Client: The target is an addiction module antitoxin: MESMKLLKTLMSIKRLCVKYEIRVLKEYKKNYKKLTLKEKDLVDEIVYRLSNNETLERKYKDHKLKGEFKELRECHVKPDLLLIYQKQDDKLILTCINIGSHSELF

The starting nanobody is: QWQLVESGGGLVQAGGSLRLSCTASGFTISDLNMGWYRQTAGNEREWVAFIIGGELTLYADSVKGRFTISRDNAKNTVYLQMNSLKPEDTAVYYCAAEKGFSPSGLHWGQGTPVTVSS

In silico complex, binder last:
Amino acid sequence: MESMKLLKTLMSIKRLCVKYEIRVLKEYKKNYKKLTLKEKDLVDEIVYRLSNNETLERKYKDHKLKGEFKELRECHVKPDLLLIYQKQDDKLILTCINIGSHSELF
Amino acid sequence: QWQLVESGGGLVQAGGSLRLSCTASGFTISDLNMGWYRQTAGNEREWVAFIIGGELTLYADSVKGRFTISRDNAKNTVYLQMNSLKPEDTAVYYCAAEKGFSPSGLHWGQGTPVTVSS
Repeated sequence: MESMKLLKTLMSIKRLCVKYEIRVLKEYKKNYKKLTLKEKDLVDEIVYRLSNNETLERKYKDHKLKGEFKELRECHVKPDLLLIYQKQDDKLILTCINIGSHSELF
Repeated sequence: QWQLVESGGGLVQAGGSLRLSCTASGFTISDLNMGWYRQTAGNEREWVAFIIGGELTLYADSVKGRFTISRDNAKNTVYLQMNSLKPEDTAVYYCAAEKGFSPSGLHWGQGTPVTVSS
């Protein structure tokens, strides 16, 4: 019991220490500039957490896209503010692809 | 009027290579997600490759490692380099332009036929 708890704790700490290089695409930069300061703070916090290999709470609805976009992920910074990103575990790269409302992105 | 024109198709032996080109007129491709699809007789078009924002490339599993998509903004042109071709790559290849992340193209080319003989 005690050694199993310690192992789980060490694995959690190790996962949180993994760091991804953040890259941003042109469309992300362009749409990010249109966000309010509050929205910029929200998306920056989420990107930072993802770059530290954190699992987001269920309310953020972090999931893979469908079809040809299945290597990409989306999460809900707000109910209608979506982050499109790619997380490459083999390269330790997190790429911010786009940000916007559901209608702007889909 | 918006047009996409594909070229570079033809007959090639298995194991060979072809380079397809897709040139846009009437609009600029730099802000769009550009892609290639293919269609065989009696089947729906299937996705082959995308270049997102001119920077990020995605490939269908069936072509990974053999096909490479690229873009030349100065020529308003997208390319598909097809290597190690197989008879099952025989299809009409279509260029597509998309604005978003929905799996449905905004604009399609007329297609360029590719035949890979065994």

Consultant: The structures here are computed models, and every effect on binding is predicted from them rather than measured.

Client: The first step is G54E, numbering sequentially along the nanobody. Is this variant a stronger or weaker binder than the start?

Consultant: Stronger, by prediction, so it becomes the best design so far. G54 in CDR2 has no steady contact, while glutamate grazes the target's K26. Nearby, the binder's L56 gains packing on target L25 and T95, although the binder's E55 and S102 lose hydrogen bonds to the target backbone. Charge attraction or the repacking may explain the gain.

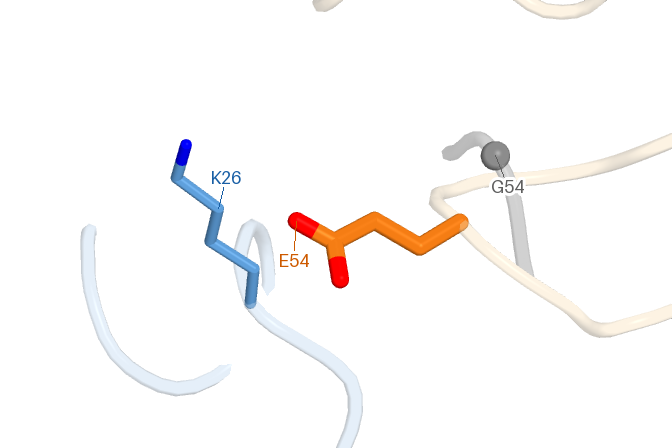
G54E beside target K26, with the old side chain gray, the new one orange and the target blue. In every panel, a dashed line is a polar contact in that particular model; the text counts only contacts that most of the models share.

Client: Does adding D31L and S102M make the binder less effective?

Consultant: Yes, it is predicted to be less effective, and neither is kept. In CDR1, leucine removes a negative charge near the target's E27 but hardly touches it. In CDR3, methionine packs against target F106, which serine only brushes. Both look reasonable, so the contacts leave the decline largely unexplained, though the binder's L56 loses target T95.

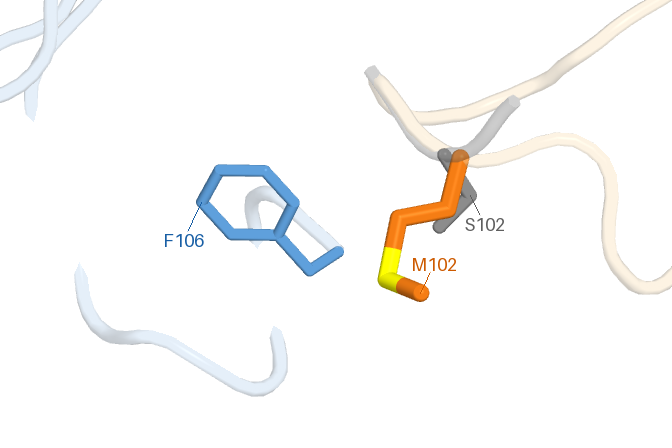
S102M with target F106.

Client: In which direction do P103K and G105K push binding?

Consultant: Upward in the model, and both carry forward. These CDR3 mutations exchange proline's faint contact with target E68 for a salt bridge from the binder's K105, where glycine had no steady partner. The new K103 makes no lasting contact. The bridge is a plausible cause, but the pair doesn't isolate it.

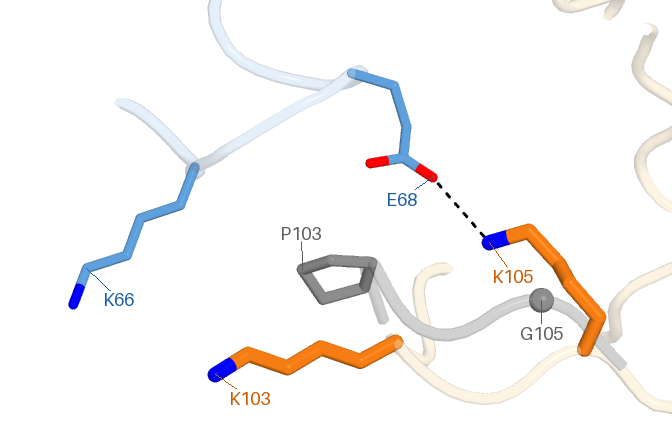
P103K and G105K with target K66 and E68.

Client: Is the variant with S102D and K103P stronger or weaker than the best design so far?

Consultant: It is predicted to be stronger, and takes over. D102 rests against target F106, which serine only skimmed, and the restored proline lies against target E68 and F69. The binder's K105 trades its salt bridge for a hydrogen bond to the F106 backbone. Together the mutations may seat CDR3 more snugly, with proline stiffening the loop.

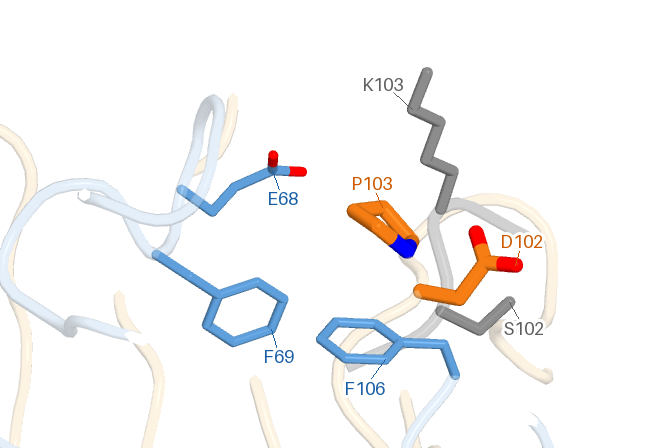
S102D and K103P with target E68, F69 and F106.

Client: Does I29F make the binder less effective?

Consultant: No, it is expected to be about equally effective, and I29 stays. Neither side chain at this CDR1 position touches the target steadily. A salt bridge appears between the binder's D31 and target K30, without evident benefit.

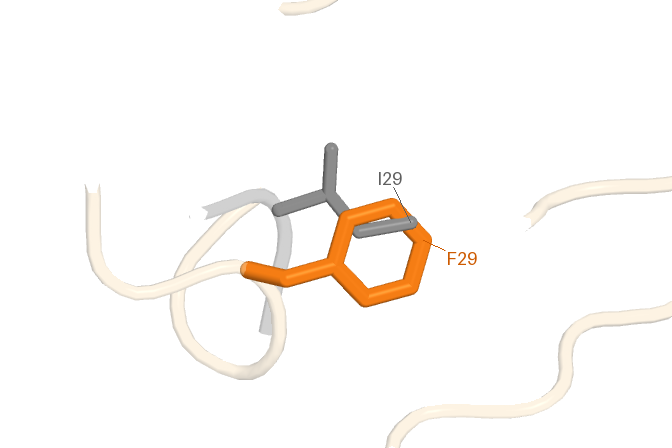
I29F, with no target residue close enough to draw.

Client: Which way do K99Y and F101W push binding?

Consultant: Sharply downward in the prediction, so both are dropped. In CDR3, F101 nestles among the target's L65, F69, L72, I84, I97 and F106, and its backbone hydrogen-bonds to that of target L105. The binder's K99 sits near a like charge, target K30. The variant has no reliable placement, so its contacts are unknown. Tryptophan may be too bulky for that hydrophobic pocket, though K99Y could contribute.

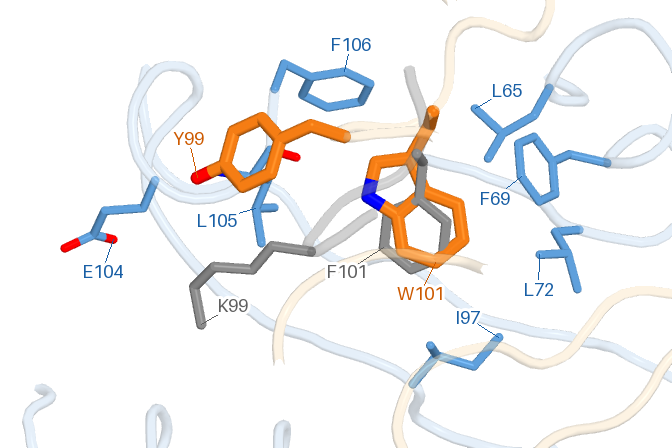
F101W and K99Y with target residues including L65, F69, I97 and F106.

Client: Is the variant with I52D and E55R a stronger or weaker binder?

Consultant: Far weaker, as computed, and it is set aside. In CDR2, I52 leans on target F69 and E55 on target L25; after the mutations, the model cannot position the binder confidently. Aspartate is probably a poor substitute for isoleucine against an aromatic ring, and arginine may be unwelcome near target K26.

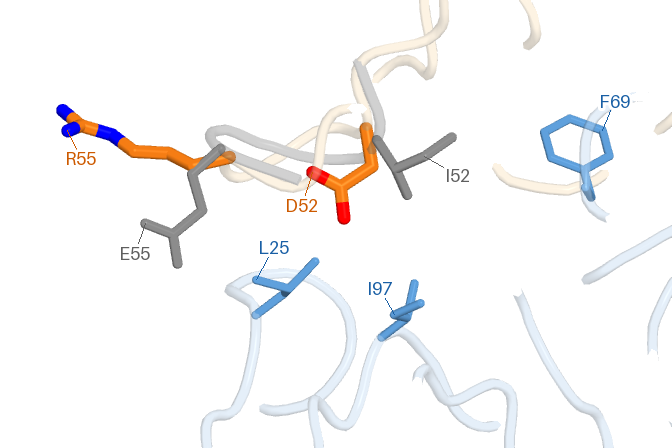
I52D and E55R laid onto the earlier design's pose, with target L25, F69 and I97.

Client: Do F50H and L56D render the binder less effective?

Consultant: Yes, predicted binding falls, and neither CDR2 mutation stays. F50 touches target E68 and F69, while histidine keeps only F69. L56 covers target L25, Q86, T95 and I97; aspartate keeps L25 but turns to hydrogen-bond with the backbone of target K26 and E27. The pose shifts, and the binder's framework residues Y37 and W47 lose contacts with target E68. The new polar bonds apparently don't repay the lost packing.

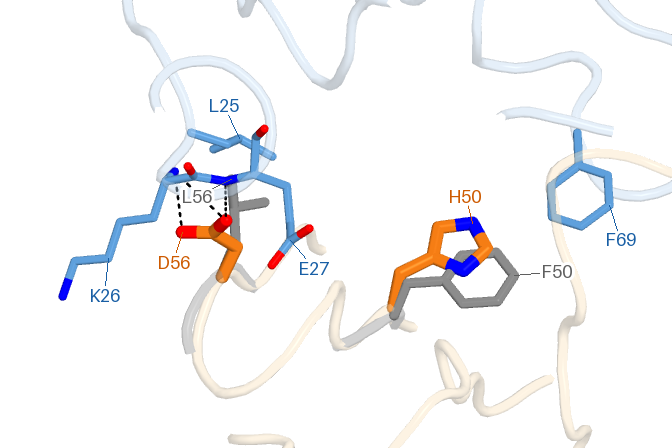
L56D and F50H with target L25, K26, E27 and F69, the old binder laid onto the new pose.

Client: In which direction do E54W and F101V move binding?

Consultant: Steeply downward, the model says, so they are discarded. The binder adopts a different pose, with tryptophan against target V24, K29, Y32 and K33, and valine just reaching target C17. Valine may be too small to fill the pocket that held phenylalanine, while tryptophan may favor another surface.

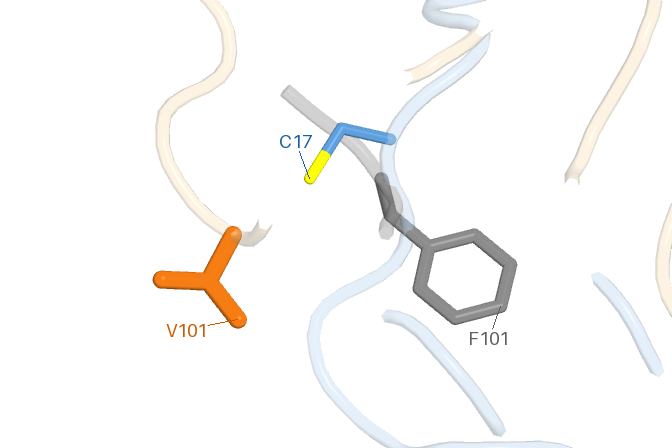
F101V with target C17, the old binder laid onto the new pose.

Client: Do L58G and F101Y give a stronger or weaker binder than the best design so far?

Consultant: A much weaker one by prediction, and it isn't kept. Tyrosine stays in the pocket, retains the backbone hydrogen bond and adds a bond to target N98. Glycine, however, gives up the CDR2 leucine's contacts with target F69, E71 and L72, and the salt bridge from the binder's K64 to target E71 disappears. Losing leucine is a likely cost, but burying tyrosine's hydroxyl could be another.

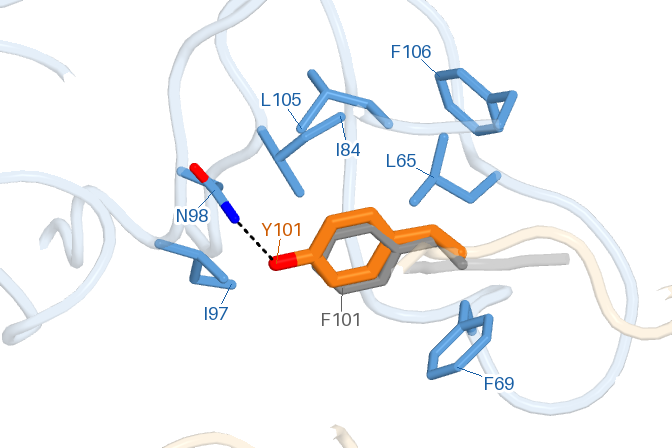
F101Y with target residues including F69, I84, N98 and L105.

Client: Do L58F and K105G make the binder less effective?

Consultant: Yes, far less in the model, and both are left behind. The binder sits differently, with F58 against target D44 and Y48, away from leucine's former partners. Glycine loses the lysine's packing and hydrogen bond with target F106. The ring may fit poorly at the original site while CDR3 loses support.

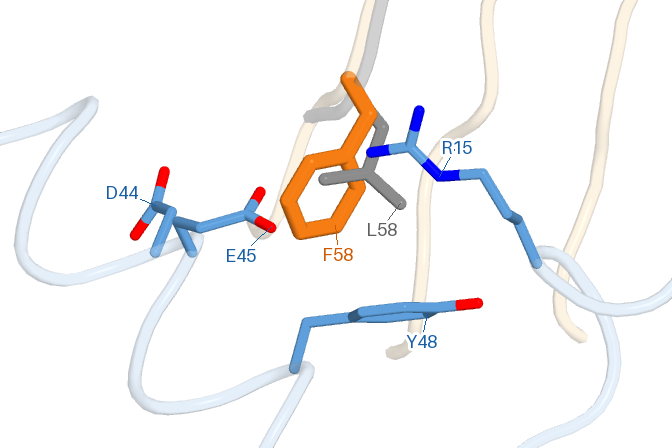
L58F with target R15, D44, E45 and Y48, the old binder laid onto the new pose.

Client: Where do L58R and F101L push binding?

Consultant: Far downward in the prediction, and neither is retained. The binder's L58 and F101 both lie against target F69 and L72, and with both replaced, no convincing pose is found. Arginine brings a charge to a largely nonpolar patch, and leucine may underfill phenylalanine's pocket; either or both could be responsible.

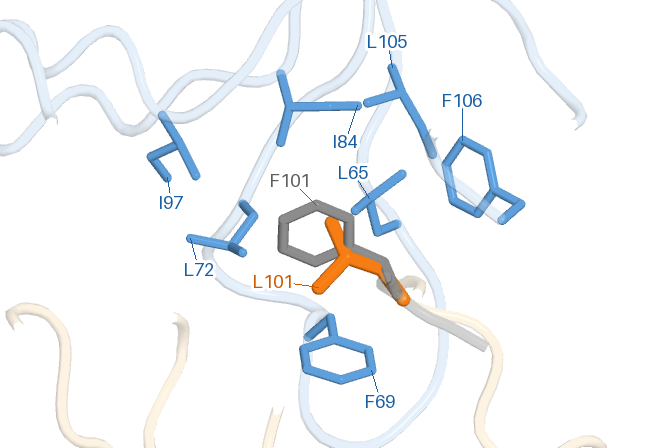
F101L with target residues including L65, F69, L72, I84 and I97.

Client: Does L58Y alone give a stronger or weaker binder?

Consultant: A far weaker one in the model, so leucine stays. Tyrosine still touches target E71 and hydrogen-bonds to the backbone of target E68, but it loses target F69 and L72. The binder's K64 again loses its salt bridge. This single mutation shows that position 58 matters in itself, probably because leucine's compact, branched shape fits where a longer ring cannot.

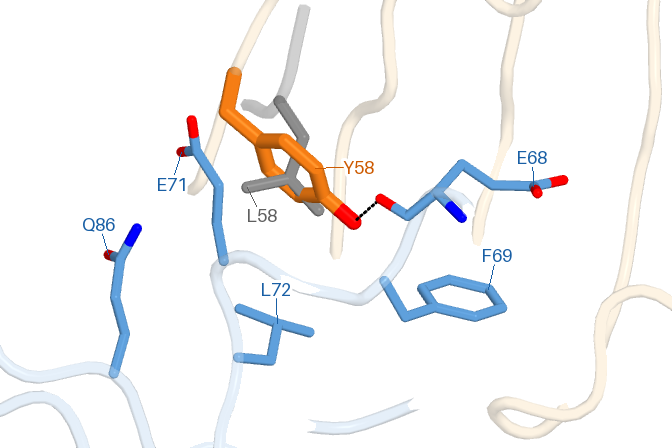
L58Y with target E68, F69, E71, L72 and Q86.

Client: Does F101H leave the binder less effective?

Consultant: Yes, it is expected to be much less effective, and the mutation is not carried forward. No dependable pose emerges. Histidine is also a flat ring, but smaller and more polar, which suggests that the pocket needs phenylalanine's hydrophobic surface as well as its shape. Here no second mutation shares the responsibility.

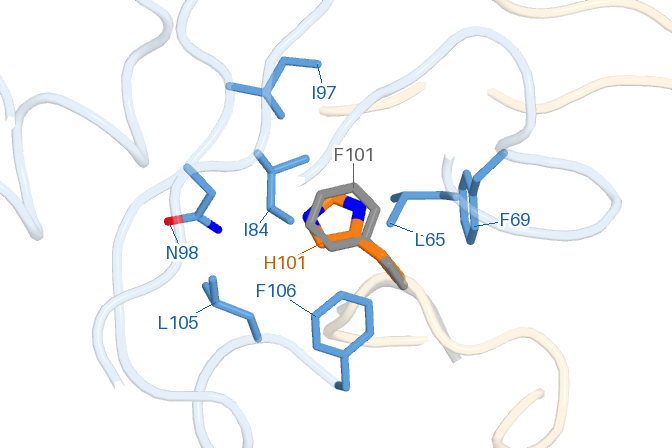
F101H with target residues including L65, F69, I84 and I97.

Client: In which direction do E54R and K105I push binding?

Consultant: Strongly downward, by prediction, and neither stays. The placement is too uncertain to read new contacts. Arginine puts a positive charge where glutamate grazed target K26, and isoleucine lacks the amine of the lysine that bonded to the backbone of target F106. Either could hurt.

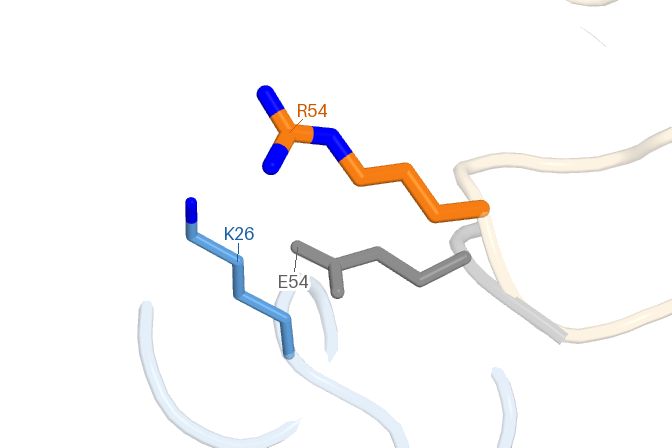
E54R with target K26.

Client: Is the variant with E55R and K105I stronger or weaker than the best design so far?

Consultant: It is predicted to be far weaker, again without a trustworthy pose, and the pair is dropped. Before the mutations, the binder's E55 lies against target L25 and its K105 against target F106. Each mutation also appears in another poorly ranked pair, but never alone, so their separate costs are unknown.

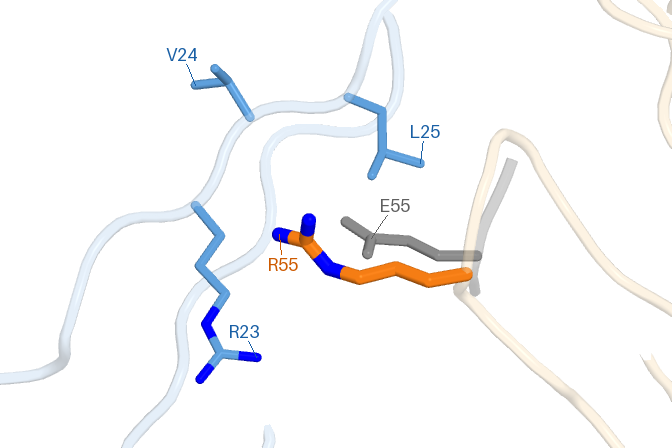
E55R with target R23, V24 and L25.

Client: Which design is best overall?

Consultant: The one from the fourth step, carrying G54E, S102D and G105K, with proline back at 103. It is predicted to bind far better than the start, with a confidently modelled interface: QWQLVESGGGLVQAGGSLRLSCTASGFTISDLNMGWYRQTAGNEREWVAFIIGEELTLYADSVKGRFTISRDNAKNTVYLQMNSLKPEDTAVYYCAAEKGFDPSKLHWGQGTPVTVSS

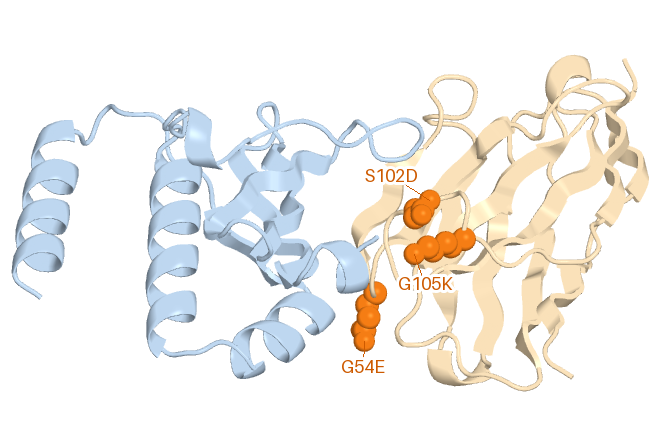
The final complex, with the target pale blue, the binder pale orange and side chains that differ from the start as orange spheres.

Client: What does this target want from a binder?

Consultant: The predictions favor well-fitted hydrophobic side chains around the target's F69. The clearest cases are the binder's F101 in the pocket and its L58 against target F69, E71 and L72. Paired mutations also suggest keeping the binder's F50, I52 and L56 nonpolar.

Around that core, the predictions favor acidic residues at binder positions 54 and 55, near target K26, and a CDR3 whose D102, P103 and K105 meet target E68, F69 and F106. The framework takes part too, with Y37 and W47 on target E68 and K64 bridging to target E71.

They argue against changing the size or polarity of binder residues 58 and 101 and, less directly, against aspartate at 52 or 56 and arginine at 54 or 55. In these models, an added hydrogen bond is a poor trade for lost packing in the core.